# Side-chain swaps in a nanobody designed against a TlpA family protein

The target is a TlpA disulfide reductase family protein from Rhodospirillales, and the sequence shown may be one domain of it. The site combines helical and loop residues around its Trp-Cys-Pro-Pro-Cys motif. The binder is a 118-residue nanobody (VHH). All structures and changes in binding described here come from computation, not from measurement.

Target sequence: MVSILTRLALGRFIHLSAFVAIAFWGATAGAAEPPKFAGISGDFSPIDPPEQIAAPKFQDKMGQPVGLDDFKGKVVVLNFWATWCPPCVAEMPALDQLQSDLGGKDFAVVAVSTDRQGIKKSAPFYRRAGIKNLSLYNDTRGSLQEAFQARSLPFTVVIDREGRLVGRIEGAAQWDSTAAKALIAHYLKGNAS

Starting nanobody: EVQLQASGGGLVQPGGSLRLSCAASGIVSSIKVVSWYRQAPGKQREVVATILKTDFPLYQDSVEGRFTISRDMAKNTVYLQMNSLKPEDTAVYFCNARTRLPFLKAYWGQGTQVTVSS

Backbone model:
């Protein structure tokens, strides 16, 4: 009686050990940590693993629907601002310069006004502040802002090429700085290296 | 370094007017934006109006059409003209400046009390 049960138990332990070894094979090395980026109110806070957000559509300058899916393939600096927000309007030239320096097939700054009156508020600001490179976007219902939990302004998130949230920063920052560009360069390389 | 001195508060009846002044001194050429904030008792401080270096004004919706922000560059002074005052405008008013260098560093003036009493 004992010999048959002992042979079966030993064979099962060998299979269990093989499954345990296979289970550890799939452990991924964590992505390299992004460079530090400090704003005036706090630092860029990375989100790892990247998070998929069900983001509602917002509006372009003609009031047409735009989705974050329209930017897939690009790293996106998604910025929430308003004309009544002093640190927002003060940082906008730096965001405009960042778009001028890095904007293209791989990168976009998407500055989204949360002004309830939409383009009636945001367009005069672009004109008078000399914003030349940023496209004009509006979230007049606040639904995009709510999806990202942007409860204070300015609020900025970084979206990877796959459309996933990779980090956030509250408050204004010097977006045309070497540190900001180093942060963006990190995500332009992606996780697939 | 920037120093701000706010003045011009007082007591008025509903429908009255006041003009607040924010005089700037120190390295005023570094100022990028100037704003007026207000804080009512027990409430969070809120922005009222902002003036850009280009003299472009921006207003909170609740004061647009009643308040006017302006600047006198010769005096390095920003004004808030407050017309058609309501009891809801009762607050301590503060001016704020943010500089280009240091990047967006905030400087605050002392508060000036505005009281609109029936």
């Amino acid at each position: 009686m004992v010999s048959i049960l002992t042979r079966l138990a030993l064979g099962r332990f060998i299979h269990l050990s093989a499954f345990v070894a296979i289970a550890f094979w799939g452990a991924t090395a964590g992505a390299a940590e992004p460079p530090k980026f400090a704003g005036i109110s706090g630092d860029f806070s990375p989100i790892d693993p990247p998070e998929q957000i069900a983001a509602p559509k917002f509006q372009d300058k003609m009031g047409q629907p735009v989705g974050l899916d329209d930017f897939k393939g690009k790293v996106v600096v998604l910025n929430f601002w308003a004309t009544w927000c002093p640190p927002c309007v003060a940082e906008m030239p730096a965001l405009d310069q960042l778009q001028s320096d890095l904007g293209g097939k791989d990168f976009a700054v998407v500055a989204v006004s949360t002004d309830r009156q939409g383009i009636k508020k945001s367009a005069p600001f672009y004109r008078r502040a000399g914003i030349k490179n940023l496209s004009l976007y509006n979230d007049t219902r606040g639904s995009l802002q709510e999806a990202f939990q942007a409860r204070s302004l300015p609020f900025t998130v970084v979206i990877d090429r796959e459309g996933r949230l990779v980090g956030r920063i509250e408050g204004a920052a010097q977006w045309d700085s070497t540190a900001a560009k180093a942060l963006i360069a990190h995500y332009l390389k992606g996780n697939a290296s | 370094e920037v120093q701000l001195q706010a003045s011009g508060g007082g007591l008025v009846q509903p429908g009255g007017s006041l003009r607040l002044s924010c005089a700037a001194s120190g390295i005023v050429s570094s100022i990028k934006v100037v704003s007026w904030y207000r804080q009512a008792p027990g409430k969070q401080r809120e922005v009222v109006a902002t003036i850009l270096k280009t003299d472009f004004p921006l207003y909170q919706d609740s004061v647009e059409g009643r308040f006017t922000i302006s600047r006198d560059m010769a005096k390095n002074t920003v004004y808030l003209q407050m017309n058609s005052l309501k009891p809801e405008d009762t607050a301590v008013y503060f001016c704020n400046a943010r500089t280009r260098l240091p990047f967006l560093k905030a400087y605050w003036g002392q508060g000036t009390q505005v009281t609109v009493s029936s």

Residues are numbered sequentially along each chain, with no antibody numbering scheme. In the starting model, the nanobody's framework and CDR1 cover target Trp84, Pro86 and Ala90. CDR2 lies against target Pro124, Phe125 and Arg128, while CDR3 reaches Ile40, Pro87 and the loop containing Gln174. Each round is compared with the parent sequence, meaning the best design so far.

## 1. Ser35 to Arg, Thr50 to Arg and Leu104 to Tyr

Together, these three swaps are predicted to weaken binding greatly. In the parent, CDR1 Ser35 rests on target Pro86, CDR2 Thr50 grazes Pro86 and Val89, and CDR3 Leu104 packs against Ile40, Ala90 and Glu91. The variant has no reliable binding pose. Two long, charged arginines may be hard to accommodate on this nonpolar patch, but no single swap can be blamed. The parent is kept.

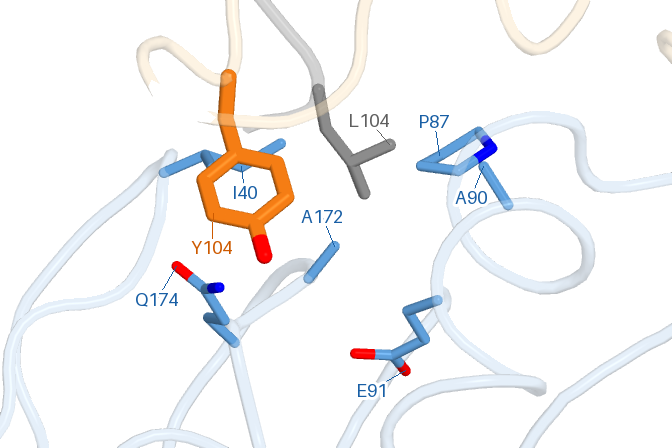
Leu104 to Tyr, laid onto the earlier design's pose near target Ile40, Ala90 and Glu91, with the old side chain gray, the new one orange and target residues blue. These views use one predicted model apiece and draw its polar contacts as dashes; the text goes by what most predictions agree on, which may be fewer bonds.

## 2. Arg98 to Lys

With CDR3 Arg98 changed to Lys, the design is expected to be a much weaker binder. Arg98 lies against target Pro87, whereas the lysine variant cannot be placed with confidence. Both residues are positive, so charge alone is evidently insufficient. Arginine's flat guanidinium group may cover the proline ring in a way that lysine cannot. Arg98 stays.

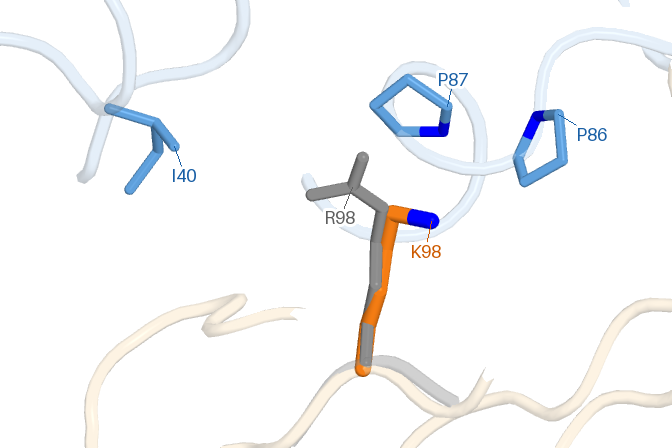
Arg98 to Lys, beside target Ile40, Pro86 and Pro87.

## 3. Ser35 to Asn

Swapping CDR1 Ser35 to Asn makes the modelled interaction far weaker. Serine sits against target Pro86, and with asparagine no dependable pose emerges. There may be little room here for a larger polar group, particularly as proline offers no hydrogen-bond donor. The swap is dropped.

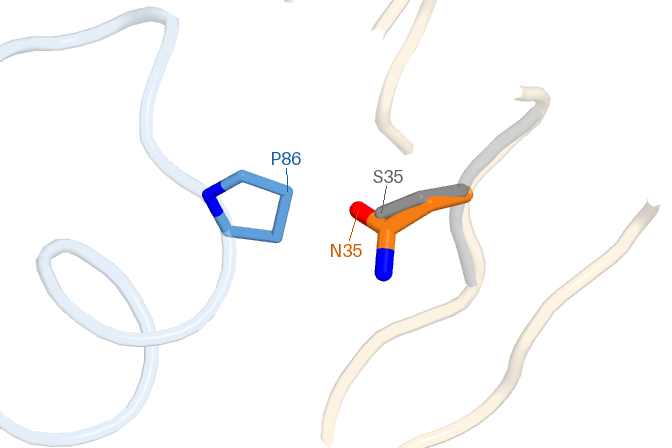
Ser35 to Asn, next to target Pro86.

## 4. Leu58 to Phe

The CDR2 swap Leu58 to Phe ranks far worse. Leucine touches target Thr83 and Val89. Phenylalanine keeps Thr83 but trades Val89 for Phe125, while binder Leu52 picks up Val89. The rigid ring may fit awkwardly, although these modest rearrangements do not explain so large a loss. Leu58 is retained.

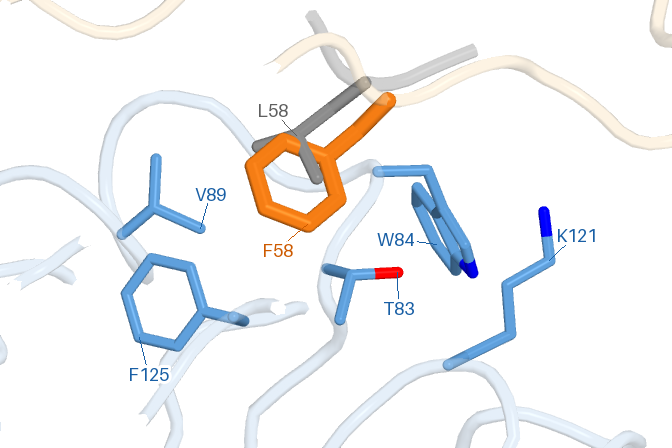
Leu58 to Phe, among target Thr83, Val89 and Phe125.

## 5. Phe56 to Leu

Changing CDR2 Phe56 to Leu leaves predicted binding about the same. The ring packs against target Pro124 and Arg128, and leucine instead meets Phe125, Arg128 and Ala129. Binder Leu58 also takes over the Phe125 contact from Leu52. A branched hydrophobic group therefore seems able to stand in for the ring on this helix. With no clear gain, the parent is unchanged.

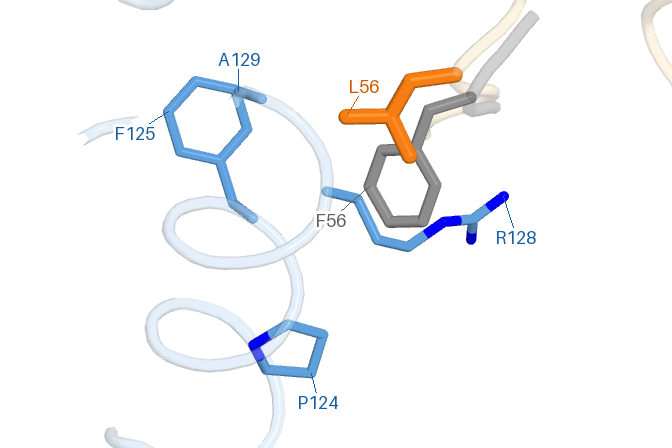
Phe56 to Leu, with target Pro124, Phe125, Arg128 and Ala129.

## 6. Leu52 to Met

With CDR2 Leu52 swapped to Met, the modelled interaction is essentially unchanged. Leucine contacts target Phe125, whereas methionine reaches Val89. Binder Phe56 and Leu58 both gain contact with Phe125, and Phe56 leaves Pro124. These hydrophobic neighbours appear to compensate for one another. The parent keeps Leu52.

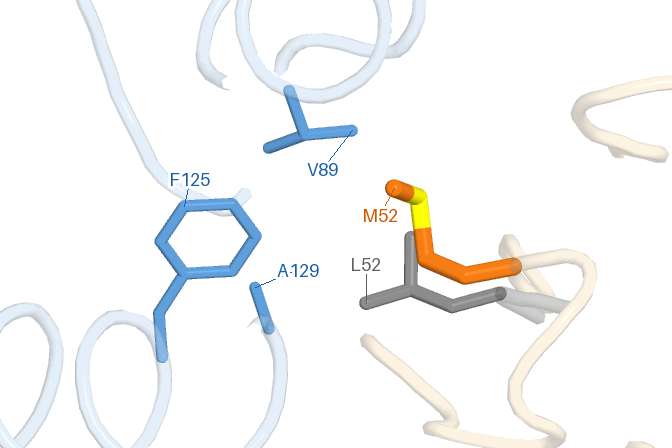
Leu52 to Met, near target Val89, Phe125 and Ala129.

## 7. Leu104 to Ile

The CDR3 swap Leu104 to Ile is predicted to diminish binding sharply. Both isomers touch target Ile40, Ala90 and Glu91, but elsewhere binder Phe103 loses Ile40 and Leu58 loses Val89. Isoleucine branches closer to the backbone, which may disturb the loop and the way the nanobody sits. The contacts at position 104 do not themselves reveal the cause. The swap is set aside.

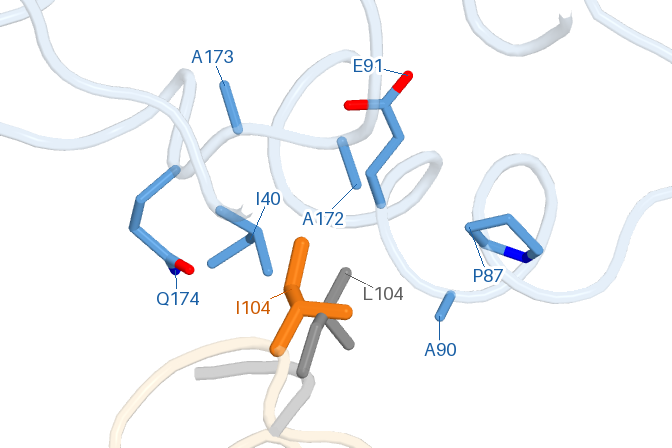
Leu104 to Ile, surrounded by target Ile40, Ala90, Glu91 and Gln174.

## 8. Leu104 to His

Changing Leu104 to His is expected to give a far weaker binder. Leucine's packing on target Ile40, Ala90 and Glu91 gives way to a complex with no trustworthy pose. A flat, polar imidazole is probably a poor substitute here. Taken with the isoleucine result, this suggests that both leucine's shape and its nonpolar character matter, and Leu104 remains.

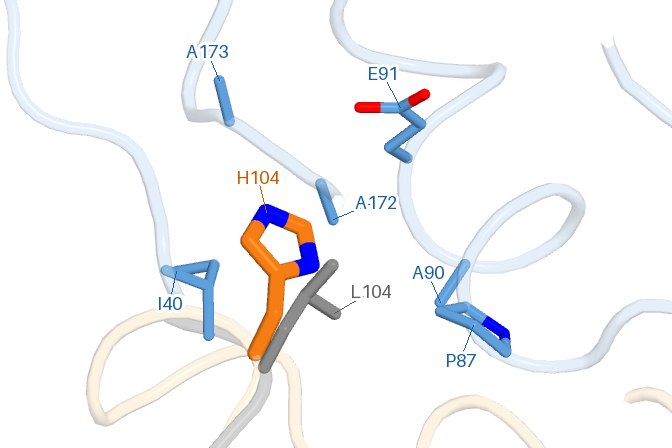
Leu104 to His, near target Ile40, Ala90 and Glu91.

## 9. Arg98 to Tyr

Swapping CDR3 Arg98 to Tyr is predicted to strengthen binding. Arginine packs only on target Pro87, while tyrosine spans Ile40, Pro86, Pro87 and Ala90. Aromatic rings stack well against proline, which plausibly contributes to the gain.

The rest of the interface also adjusts. Binder Leu52 gains target Val89 and Ala129, and Thr54 forms a hydrogen bond to the backbone of Arg128. Binder Lys32 loses its hydrogen bond to the Ala90 backbone, Leu58 leaves Val89, and Phe103 leaves Ile40. The Tyr98 design becomes the parent sequence.

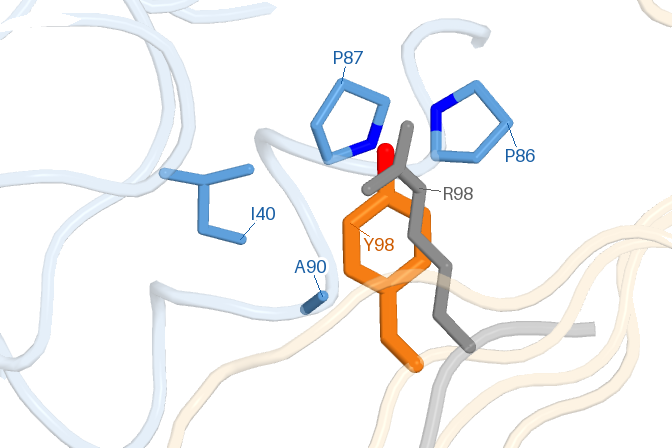
Arg98 to Tyr, against target Ile40, Pro86, Pro87 and Ala90.

## 10. Leu52 to Arg, Phe56 to Thr and Tyr98 to Trp

This combination ranks far worse than the parent. Beforehand, binder Leu52 covers target Val89, Phe125 and Ala129, Phe56 rests on Arg128, and Tyr98 covers the patch around the two prolines. Afterwards, the pose is too uncertain to assign contacts. Placing a charge among nonpolar residues while shrinking position 56 could be costly, but this round cannot separate the three effects. None is carried forward.

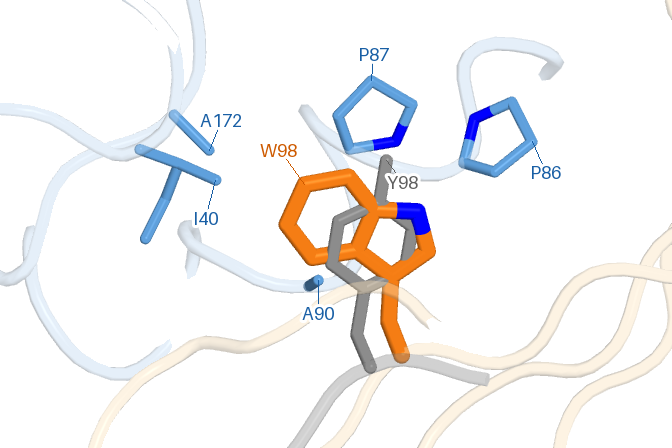
Tyr98 to Trp, one of the three swaps, with target Ile40, Pro86, Pro87, Ala90 and Ala172.

## 11. Phe56 to Met

The modelled interaction gets weaker when Phe56 is changed to Met. In this parent the ring contacts only target Arg128, whereas methionine touches Pro124, Phe125 and Arg128, so the wider reach does not account for the outcome. A flexible, unbranched chain may pack less firmly than phenylalanine or leucine. Phe56 is kept.

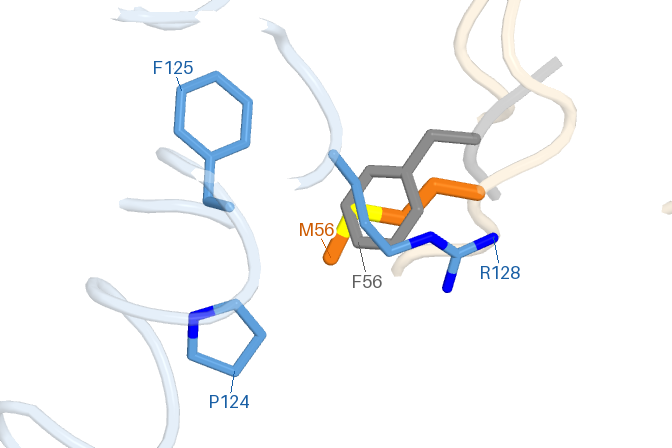
Phe56 to Met, alongside target Pro124, Phe125 and Arg128.

## 12. Phe56 to Gly

Swapping Phe56 to Gly is predicted to weaken binding substantially. The packing on target Arg128 disappears, and glycine makes no lasting contact. Binder Leu52 also loses Ala129, and Thr54 loses its hydrogen bond to the Arg128 backbone. Binder Asp55 now packs on Arg128 and forms a salt bridge with it, but this does not make up the difference. Bulk at position 56 probably helps seat CDR2 on the helix, and the parent stands.

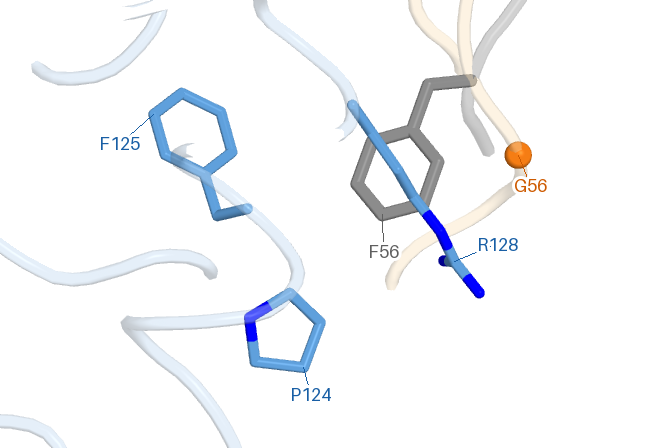
Phe56 to Gly, opposite target Pro124, Phe125 and Arg128.

## 13. Val33 to Leu

The CDR1 swap Val33 to Leu is predicted to boost binding. Valine touches target Val89 and Ala90 in the parent, while leucine touches Pro86 and Ala90. Binder Leu52 also loses its contact with Val89. The longer side chain may fill the nonpolar space beside the proline more snugly. Leu33 joins Tyr98 in the new parent sequence.

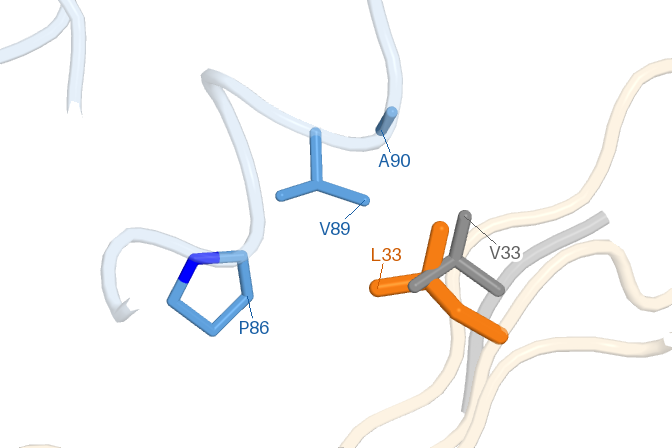
Val33 to Leu, with target Pro86, Val89 and Ala90.

## 14. Tyr98 to Trp

On its own, Tyr98 to Trp ranks about level with the parent. Tryptophan retains target Ile40, Pro87 and Ala90 and exchanges Pro86 for Ala172, while binder Leu104 gains Gln174. Either aromatic ring seems to suit this patch, which makes the two CDR2 swaps the likelier source of the loss in round 10. Tyr98 stays in the parent.

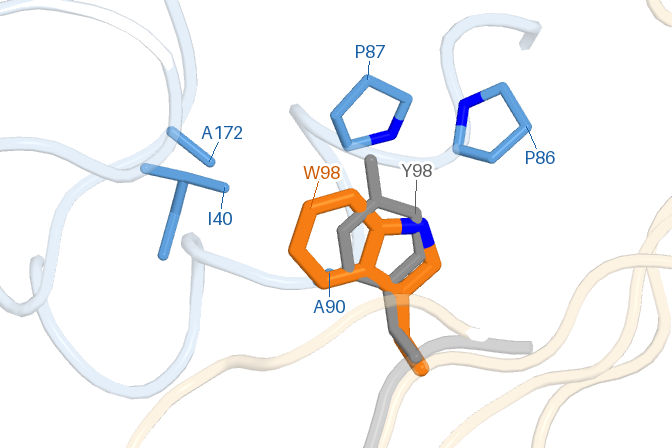
Tyr98 to Trp, among target Ile40, Pro86, Pro87, Ala90 and Ala172.

## 15. Pro102 to Gly

Changing CDR3 Pro102 to Gly has no appreciable effect on predicted binding. Both residues only brush target Gln174, although binder Leu33 gains a contact with Val89. Proline's rigidity appears dispensable at this edge of the interface. The swap is not adopted.

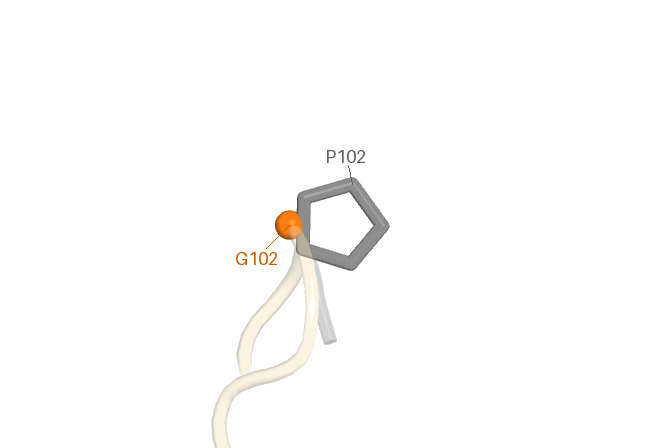
Pro102 to Gly, with no target residue close enough to be drawn.

## 16. Tyr98 to Gly

With Tyr98 swapped to Gly, the design is expected to be a much weaker binder. The ring that covers target Ile40, Pro86, Pro87 and Ala90 is gone, and no convincing pose remains. Glycine may also loosen CDR3. Along with the lysine result, this points to a need for a broad, flat side chain, and Tyr98 is retained.

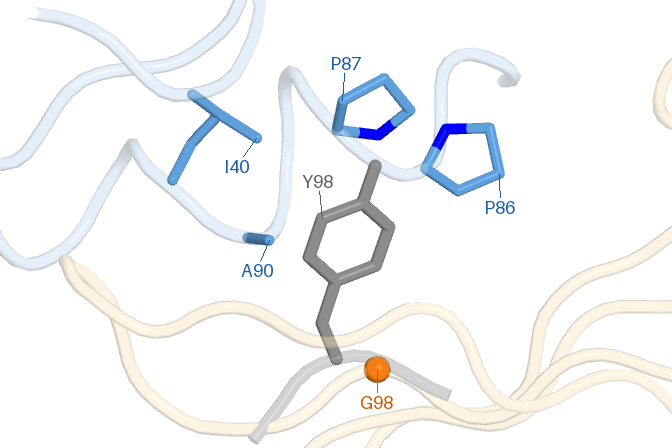
Tyr98 to Gly, facing target Ile40, Pro86, Pro87 and Ala90.

## 17. Lys32 to Leu, Tyr98 to Trp and Pro102 to Gly

Made together, these swaps are predicted to strengthen binding. CDR1 Lys32 has no persistent contact in the parent, and leucine lightly touches target Ala90. Trp98 keeps all of tyrosine's partners and adds Ala172. Where Pro102 only skims target Gln174, Gly102 forms a hydrogen bond to it through its backbone. Binder Leu33 also gains Val89, and Leu104 gains Gln174.

Trp98 and Gly102 each make little difference alone, and Leu32 is never tested separately. The gain could therefore come from Leu32 or from the swaps acting jointly. All three are carried forward.

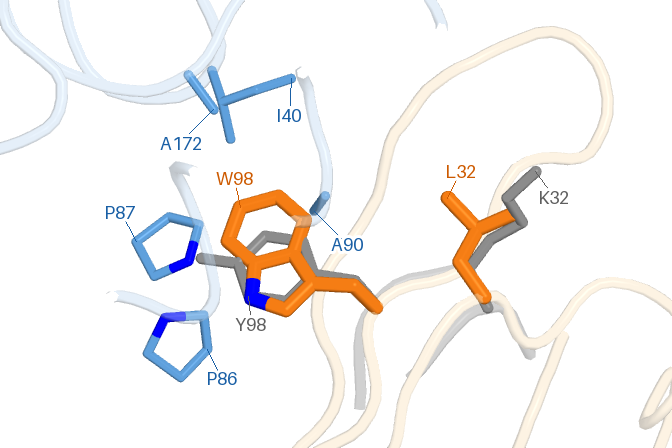
Tyr98 to Trp and Lys32 to Leu, with target Ile40, Pro86, Pro87, Ala90 and Ala172.

## The best design

The round 17 design is the best overall. It ranks far better than the starting nanobody, and its interface is predicted with confidence. Its net changes are Lys32 to Leu, Val33 to Leu, Arg98 to Trp and Pro102 to Gly.

Final nanobody: EVQLQASGGGLVQPGGSLRLSCAASGIVSSILLVSWYRQAPGKQREVVATILKTDFPLYQDSVEGRFTISRDMAKNTVYLQMNSLKPEDTAVYFCNAWTRLGFLKAYWGQGTQVTVSS

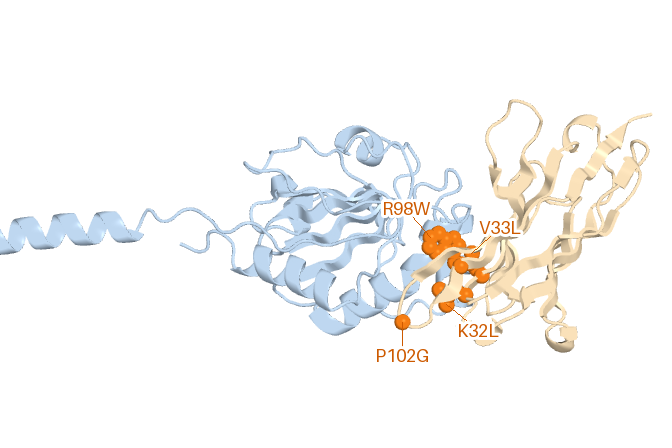
The whole final complex, with the target pale blue, the binder pale orange and side chains that differ from the start shown as orange spheres.

## What the predictions favor

The predictions favor close, nonpolar coverage of target Ile40, Pro86, Pro87 and Ala90. Binder position 98 does best with an aromatic ring, either Tyr or Trp, and position 33 prefers Leu to Val. Position 104 favors Leu, and position 35 favors the small Ser, which sits on Pro86 together with framework Tyr37 and Val47.

Against the target helix bearing Phe125 and Arg128, the models favor hydrophobic CDR2 residues: Leu or Met at 52, and Phe or Leu at 56, with the alternatives tested only in the starting design. Polar links complete the modelled interface. Binder Thr54 hydrogen-bonds to the target Arg128 backbone, and the backbones of Gly102 and Leu104 bond to Gln174. Binder Glu64 and Arg100 form salt bridges with target Lys121 and Asp176, respectively, although neither is tested by a swap.

The predictions argue against Lys or Gly at binder position 98, Met or Gly at 56, Asn at 35, Phe at 58, and Ile or His at 104. Since even conservative swaps can cause large predicted losses, side-chain shape appears to matter here as much as chemical class.